This case follows a small binder of 68 residues against a response regulator transcription factor from Comamonadaceae, one of the bacterial proteins that turn signals into changes in gene expression. Every structure and every outcome described here was computed; none was measured.

Target: MRPSREGLLAVDVLLVEDLRNVQAAMVDMLHGLGDYRVVATISTEAEALAWLDQHPGAWGLAVIDLVLDQGSGMSVIMRCRKTAPDARVVVFSNFVSPVIRAHCLKLGADAAFDKNSELSEFAEYCAHLSPHAKRPQPSA

Starting design: MRFEDFSPATQRAIRRKVRDFKAANPNASPAEMQAFIDRGGAELKRRFGLSDDAGVAVELQIIRFLRQ

A model of the two together, with the target as the first chain:
Amino acid sequence: MRPSREGLLAVDVLLVEDLRNVQAAMVDMLHGLGDYRVVATISTEAEALAWLDQHPGAWGLAVIDLVLDQGSGMSVIMRCRKTAPDARVVVFSNFVSPVIRAHCLKLGADAAFDKNSELSEFAEYCAHLSPHAKRPQPSA
Amino acid sequence: MRFEDFSPATQRAIRRKVRDFKAANPNASPAEMQAFIDRGGAELKRRFGLSDDAGVAVELQIIRFLRQ
Repeated sequence: MRPSREGLLAVDVLLVEDLRNVQAAMVDMLHGLGDYRVVATISTEAEALAWLDQHPGAWGLAVIDLVLDQGSGMSVIMRCRKTAPDARVVVFSNFVSPVIRAHCLKLGADAAFDKNSELSEFAEYCAHLSPHAKRPQPSA
Repeated sequence: MRFEDFSPATQRAIRRKVRDFKAANPNASPAEMQAFIDRGGAELKRRFGLSDDAGVAVELQIIRFLRQ
């Protein structure tokens, strides 16, 4: 797929997801939804926190699964807010209850979507966000 | 909060609740799983007097064990 002549700047995406087949599907989906470039696919809480500390302000969108085999996405939300206060943080996880959604927003997520029932809502959010991303990121 | 950070009694209750659900519902739909997560999380939060944050963590652990 060619990028359009306008808007050659891509939004750099951090993807935190521990399942390899889901990582691949998410990368494909994001590339199809807009000018997104997935610059990191990270499977654990510890790796996500380290990556964020090493790349402050260097990304525009984080897509976070709350349920990780090693660790939890909740702490990743807070670190995203600390290291890139102007970037977008979106939770995309299975079984996002109203209680879980409220908690994610409290910790600093901009939105939370349930992978089982809100795939279209996630896709629409990302498609709307791409032309107006807060921080276009050059290649690091 | 990691699973290991919960008390042993809470850990046992999470494991038992998920194990019993899976045995009784080997082909649970996403809707059935969601209902189980909601009821299970609320019950364990009440039973162990958990804070709101710890209650959310319990729900996430239930979800994690359902994936296994």

In its modelled pose, the starting design met the target with its second and third helices. On the second, M33, Q34 and I37 lay against the target's F95. On the third, L60 packed on L66 and M74, and I63 on V67 and F95. Further along that helix, D53 touched H103 and paired with K106, V56 also met H103, and E59 hydrogen-bonded to S97 while packing on I100. Towards its end, R64 rested on V67, and R67 formed a salt bridge with D18, packed on L19 and V67, and hydrogen-bonded to the backbone of V67. Each round below altered the working design, meaning the best one so far.

The first round paired I37L, on the second helix, with L60I, on the third. With both in place, the binder's predicted affinity slipped, and the working design stayed as it was. L37 still packed on F95 and I60 still packed on L66 and M74, while R67 lost its contact with L19. Both swaps kept a greasy side chain of similar size, so the fault may lie in shape, though the contacts do not settle it.

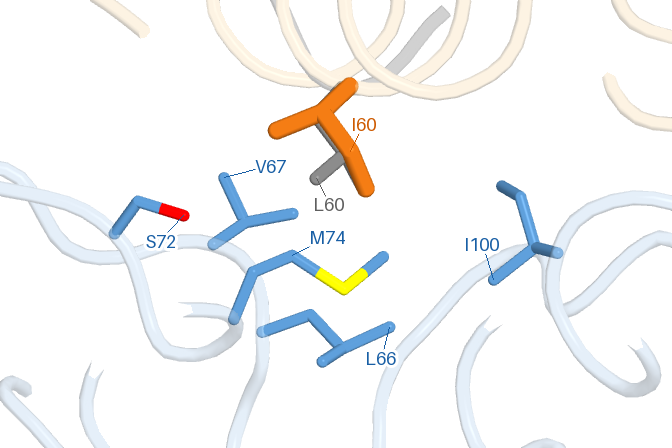
L60I beside the target's L66, V67, S72, M74 and I100, with the old side chain in gray, the new one in orange and the target's residues in blue. The close-ups each come from a single predicted structure, whose polar contacts are dashed; the discussion ignores those that don't recur across predictions.

The next round made L60Q and R64D, both on the third helix. By the modelling, the pair appeared to compromise binding severely, and neither was kept. L60 had packed on L66 and M74, and R64 on V67; with the changes, no dependable pose emerged at all. A likely reason is that a polar amide suits the greasy L66 and M74 poorly, but the part played by R64D cannot be separated.

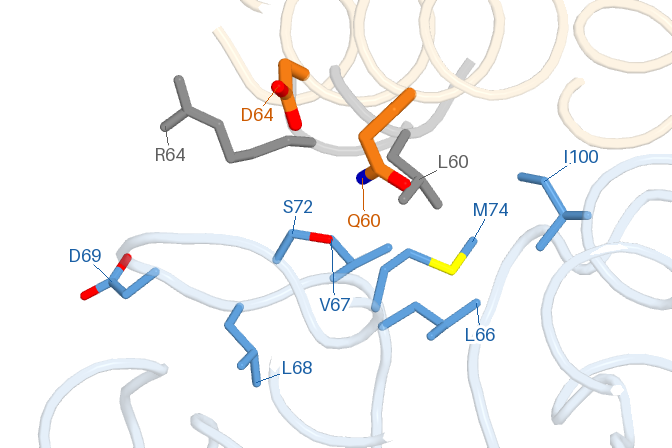
L60Q and R64D beside the target's L66, V67, L68, D69, S72, M74 and I100.

Then came M33L alone, on the second helix. A binder taking on this mutation was expected to engage the target about as well as before, so the working design was left unchanged. L33 packed on F95 just as M33 had, presumably because either hydrophobic chain suits an aromatic ring. R67 lost its touch on L19, at no evident cost.

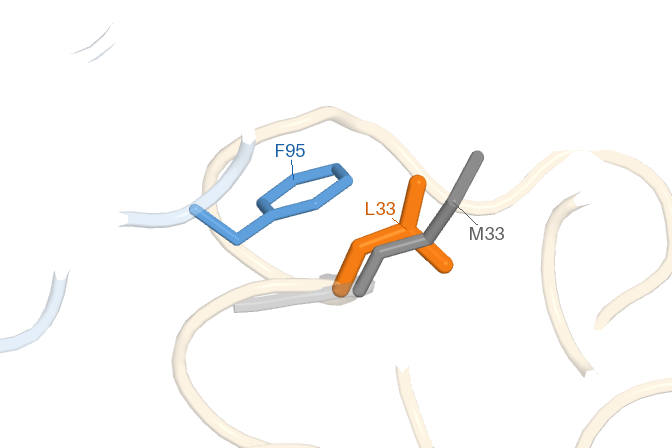
M33L beside the target's F95.

R64Q was tested by itself on the third helix. Where it was made, predicted affinity was preserved, and the working design stood. Q64 packed on V67 as the arginine had, while R67 again let go of L19. The positive charge at 64 therefore seemed to add little in this setting.

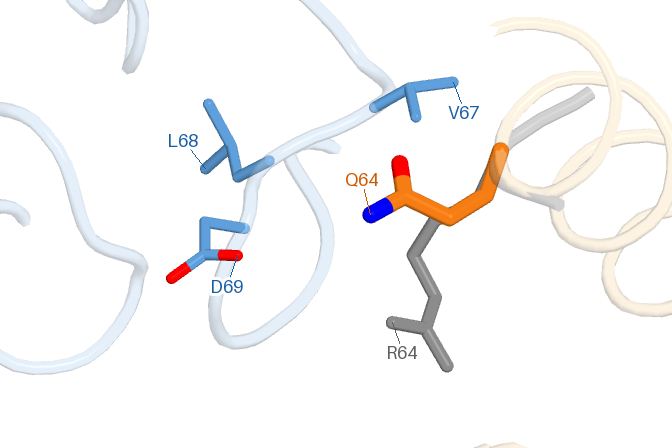
R64Q beside the target's V67, L68 and D69.

The following round joined Q34K on the second helix to V56I on the third. Together they appeared, in the prediction, to compromise binding, and the working design was retained. K34 kept F95 and gained both a hydrogen bond to the backbone of V96 and a salt bridge with D114; I56 kept H103 and added V99. Against that, D53 lost H103 and its salt bridge with K106, and R67 lost L19. Those losses may have outweighed the gains, but the pair alone cannot show which mutation was responsible.

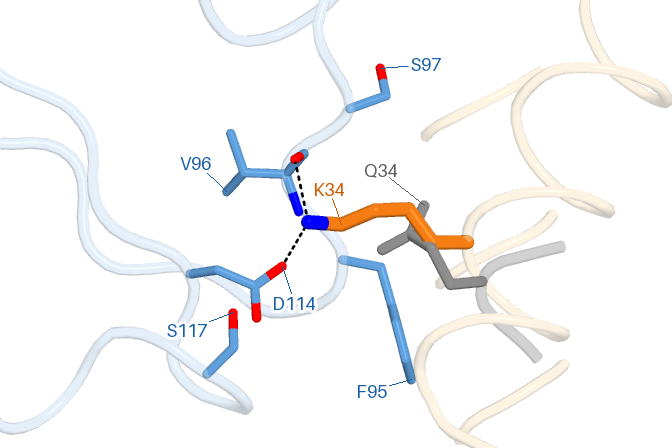
Q34K beside the target's F95, V96, S97, D114 and S117.

I37D, on the second helix, was combined with R67E, on the third. With these two mutations, engagement with the target was predicted to be badly impaired, and both were dropped. D37 only grazed F95 and I100, where I37 had packed firmly on F95. E67 gave up the salt bridge with D18 and the contacts with L19 and V67, turning instead to N94 and F95, with a hydrogen bond to N94. R64 gained a hydrogen bond to the backbone of L68. The likeliest trouble is acidic charge, placed against a greasy ring at 37 and near the acidic D18 at 67.

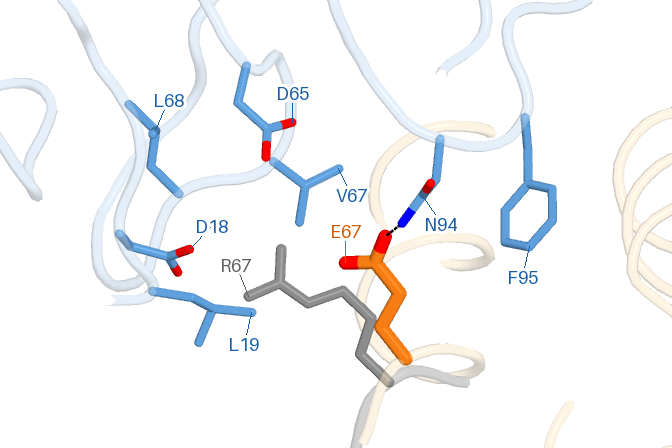
R67E beside the target's D18, L19, D65, V67, L68, N94 and F95.

V56W and R64H were made together on the third helix. With both present, predicted affinity held steady, and the working design was not replaced. W56 reached M74, V99 and I100 as well as H103, to which it also hydrogen-bonded, while H64 stayed on V67. D53 lost its packing on H103, and R67 its packing on L19. The broader contact of a large aromatic ring may simply have been offset by those losses.

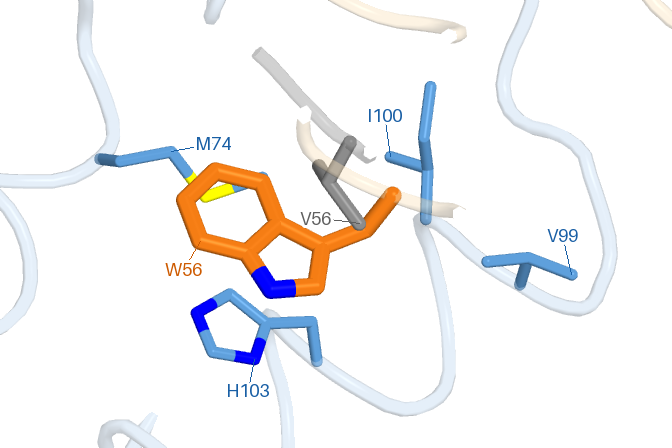
V56W beside the target's M74, V99, I100 and H103.

Another third-helix pair was R64Q with R67M. The modelling suggested a neutral effect on binding, and the working design carried on. Q64 stayed on V67 and gained a hydrogen bond to the backbone of L68. M67 lost the salt bridge with D18 and everything R67 had made with L19 and V67, packing on N94 instead. The arginine's contacts thus looked dispensable in this pairing, perhaps because the uncharged methionine brought no repulsion towards D18.

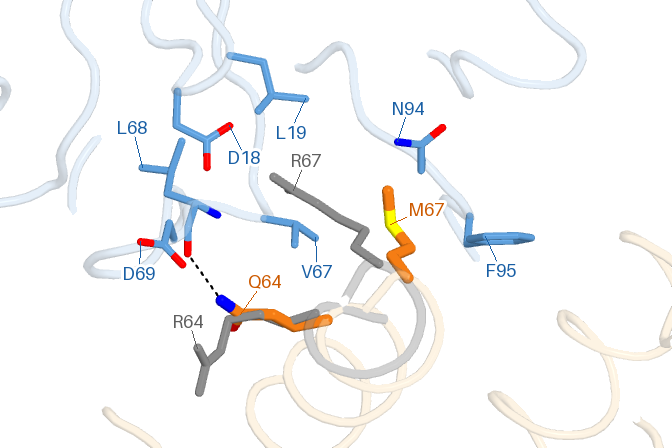
R67M and R64Q beside the target's D18, L19, V67, L68, D69, N94 and F95.

L60E and R64I followed, again on the third helix. A binder carrying both was expected to be greatly impaired, and neither was adopted. As with L60Q and R64D, the complex lost any dependable pose, so no new contacts can be described. Glutamate's charge is a poor match for L66 and M74, which is a plausible cause, though R64I was present too.

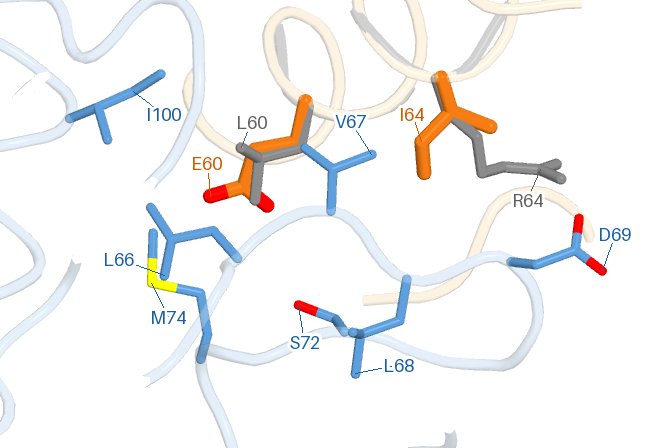
L60E and R64I, laid onto the earlier design's pose, beside the target's L66, V67, L68, D69, S72, M74 and I100.

M1Q, in the loop at the start of the chain, was paired with M33K on the second helix. With both made, the binder's predicted affinity climbed, and the pair became part of the working design. Residue 1 had no steady contact with the target before or after. K33 still packed on F95, as its long carbon chain allows, while R64 gained hydrogen bonds to the backbones of L68 and G71 and R67 lost L19. The credit cannot be divided between the two mutations.

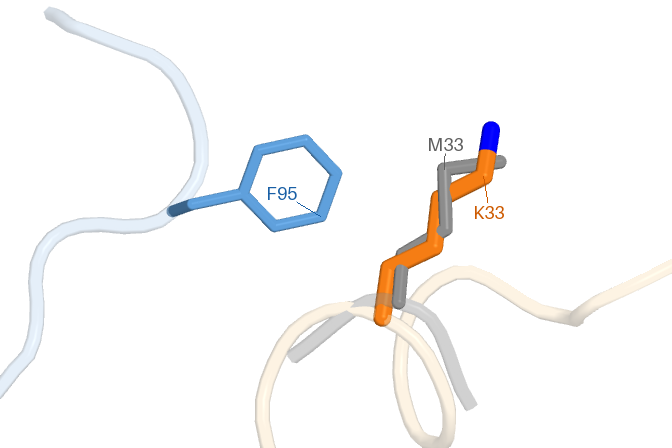
M33K beside the target's F95.

E32S, on the second helix, came with V56F, on the third. The pair appeared, by prediction, to compromise binding heavily, and the working design kept its E32 and V56. Residue 32 had no steady contact either way. F56 packed on V99 as well as H103, but D53 lost both H103 and K106, and E59 lost its hydrogen bond to S97. The larger ring may have disturbed these neighbours, though E32S cannot be ruled out as a cause.

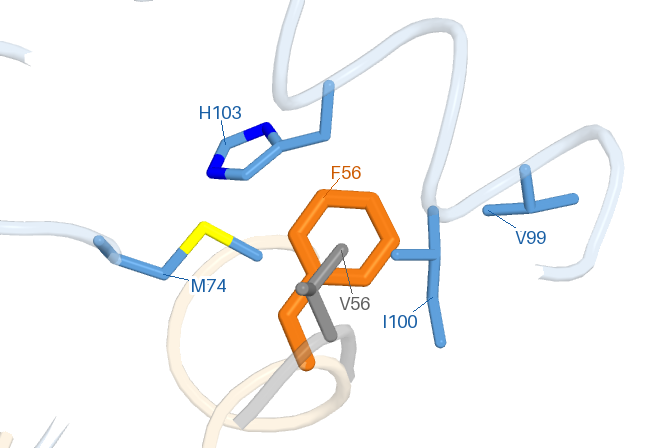
V56F beside the target's M74, V99, I100 and H103.

D38N was made alone, near the end of the second helix. With it, engagement with the target was predicted to be enhanced, and N38 joined the working design. Both the aspartate and the asparagine only brushed S97, so the contacts do not explain the gain. Removing a negative charge that had no partner is one possible reason.

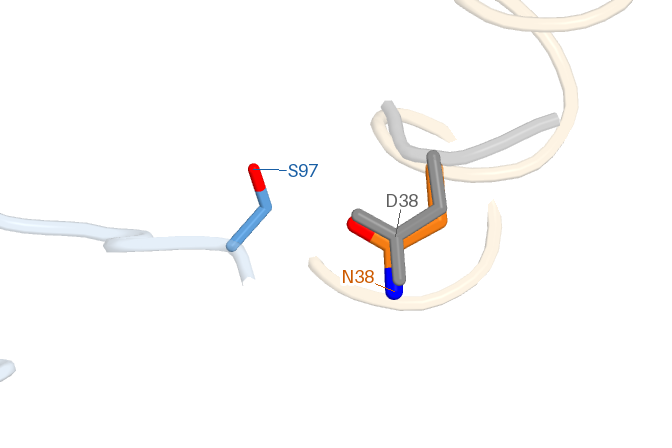
D38N beside the target's S97.

Q34R, also alone, was next on the second helix. Where it was made, predicted affinity fell a long way, and Q34 was kept. R34 still packed on F95 and even formed a salt bridge with D114. The contacts offer no explanation; they show only that an added salt bridge does not guarantee a better design.

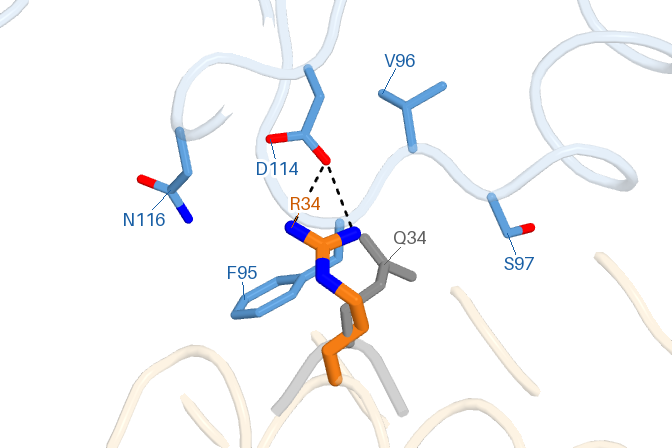
Q34R beside the target's F95, V96, S97, D114 and N116.

V56I then returned by itself on the third helix. It appeared, in the modelling, to compromise binding, and V56 remained. I56 held H103 and added V99, yet R64 lost its hydrogen bonds to the backbones of L68 and G71. The bulkier side chain may have shifted the helix slightly. This result also suggests that V56I contributed to the earlier decline alongside Q34K.

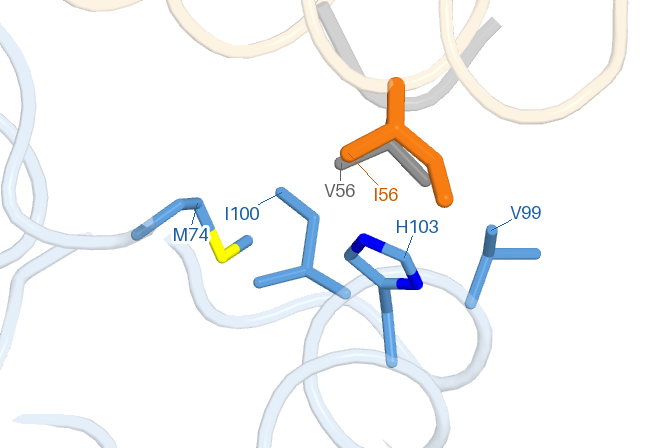
V56I beside the target's M74, V99, I100 and H103.

Q34M, on the second helix, was joined with E59S, on the third. A binder with both was expected to engage the target less well, so neither was carried forward. M34 spread over F95, V96 and S97, but S59 lost the hydrogen bond to S97 and merely grazed I100. R64 also lost its two backbone hydrogen bonds. Serine is probably too short to replace glutamate's contacts, although Q34M may share the blame.

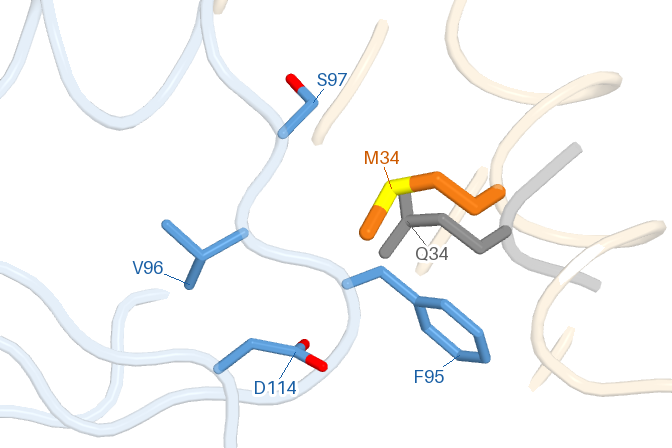
Q34M beside the target's F95, V96, S97 and D114.

P30A, on the second helix, was made with E59M, on the third. With both in place, predicted affinity climbed, and the two entered the working design. A30 gave up the proline's packing on N116 and only brushed F95. M59 lost the hydrogen bond to S97 but still packed on I100, and R64 again lost its backbone hydrogen bonds. A hydrophobic methionine suits I100, which may have helped, but the pair leaves the credit shared.

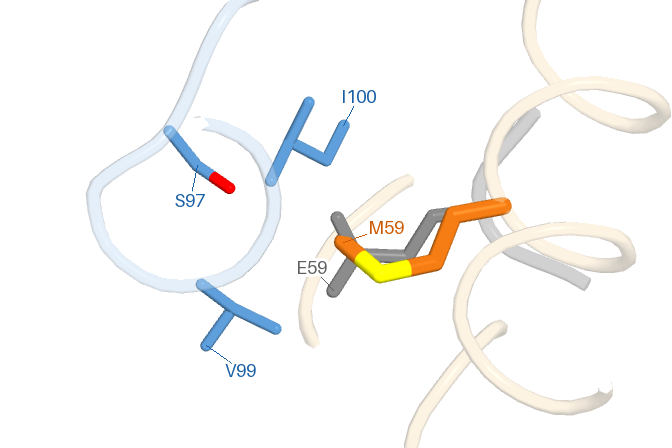
E59M beside the target's S97, V99 and I100.

This last working design was the overall best, predicted to be far better than the start. It carries M1Q, P30A, M33K, D38N and E59M.

Final design: QRFEDFSPATQRAIRRKVRDFKAANPNASAAEKQAFINRGGAELKRRFGLSDDAGVAVMLQIIRFLRQ

In its confidently modelled interface, K33, Q34 and I37 pack on F95, D53 and V56 hold H103, and D53 pairs with K106. M59 sits on I100, L60 on L66 and M74, and I63 on V67 and F95. R64 packs on V67 and pairs with D69, while R67 pairs with both D18 and D69.

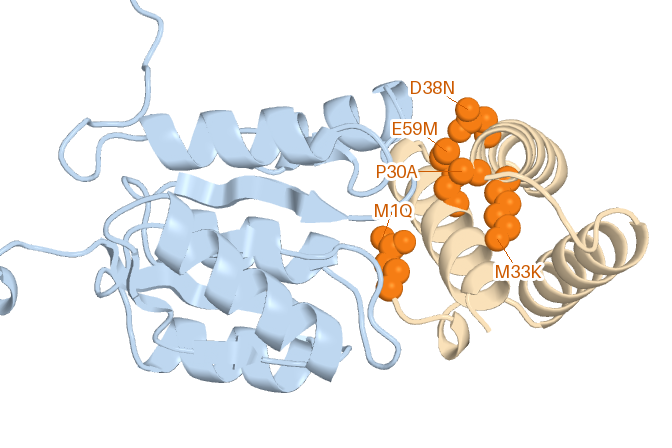
The whole final complex, with the target in pale blue, the binder in pale orange and the side chains that differ from the start as orange spheres.

Taken together, the predictions favor a binder that sets a greasy core against this target and keeps charge at its edges. Position 60 should stay leucine, against L66 and M74: glutamine and glutamate there both came with a lost pose, albeit beside changes at 64, and isoleucine came with a milder decline, beside I37L. Isoleucine is the safest choice at 37, facing F95, where aspartate is best avoided. At 33, F95 accepts methionine, leucine or lysine, with lysine part of a favorable pair. Q34 is best left alone, since arginine was harmful by itself and lysine and methionine appeared only in pairs that declined.

At 56, facing H103, valine is favored: isoleucine was worse alone, phenylalanine did badly beside E32S, and tryptophan was merely neutral beside R64H. At 59, a methionine on I100 looks promising and a short serine does not, though both were tested in pairs. Asparagine is preferred over aspartate at 38. Position 64 tolerates glutamine, and arginine at 67 suits the acidic D18 and D69; methionine was tolerated there beside R64Q, but glutamate is a poor bet. Above all, a new contact should not be taken as a gain in itself, because several mutations that added contacts were still predicted to weaken the binder.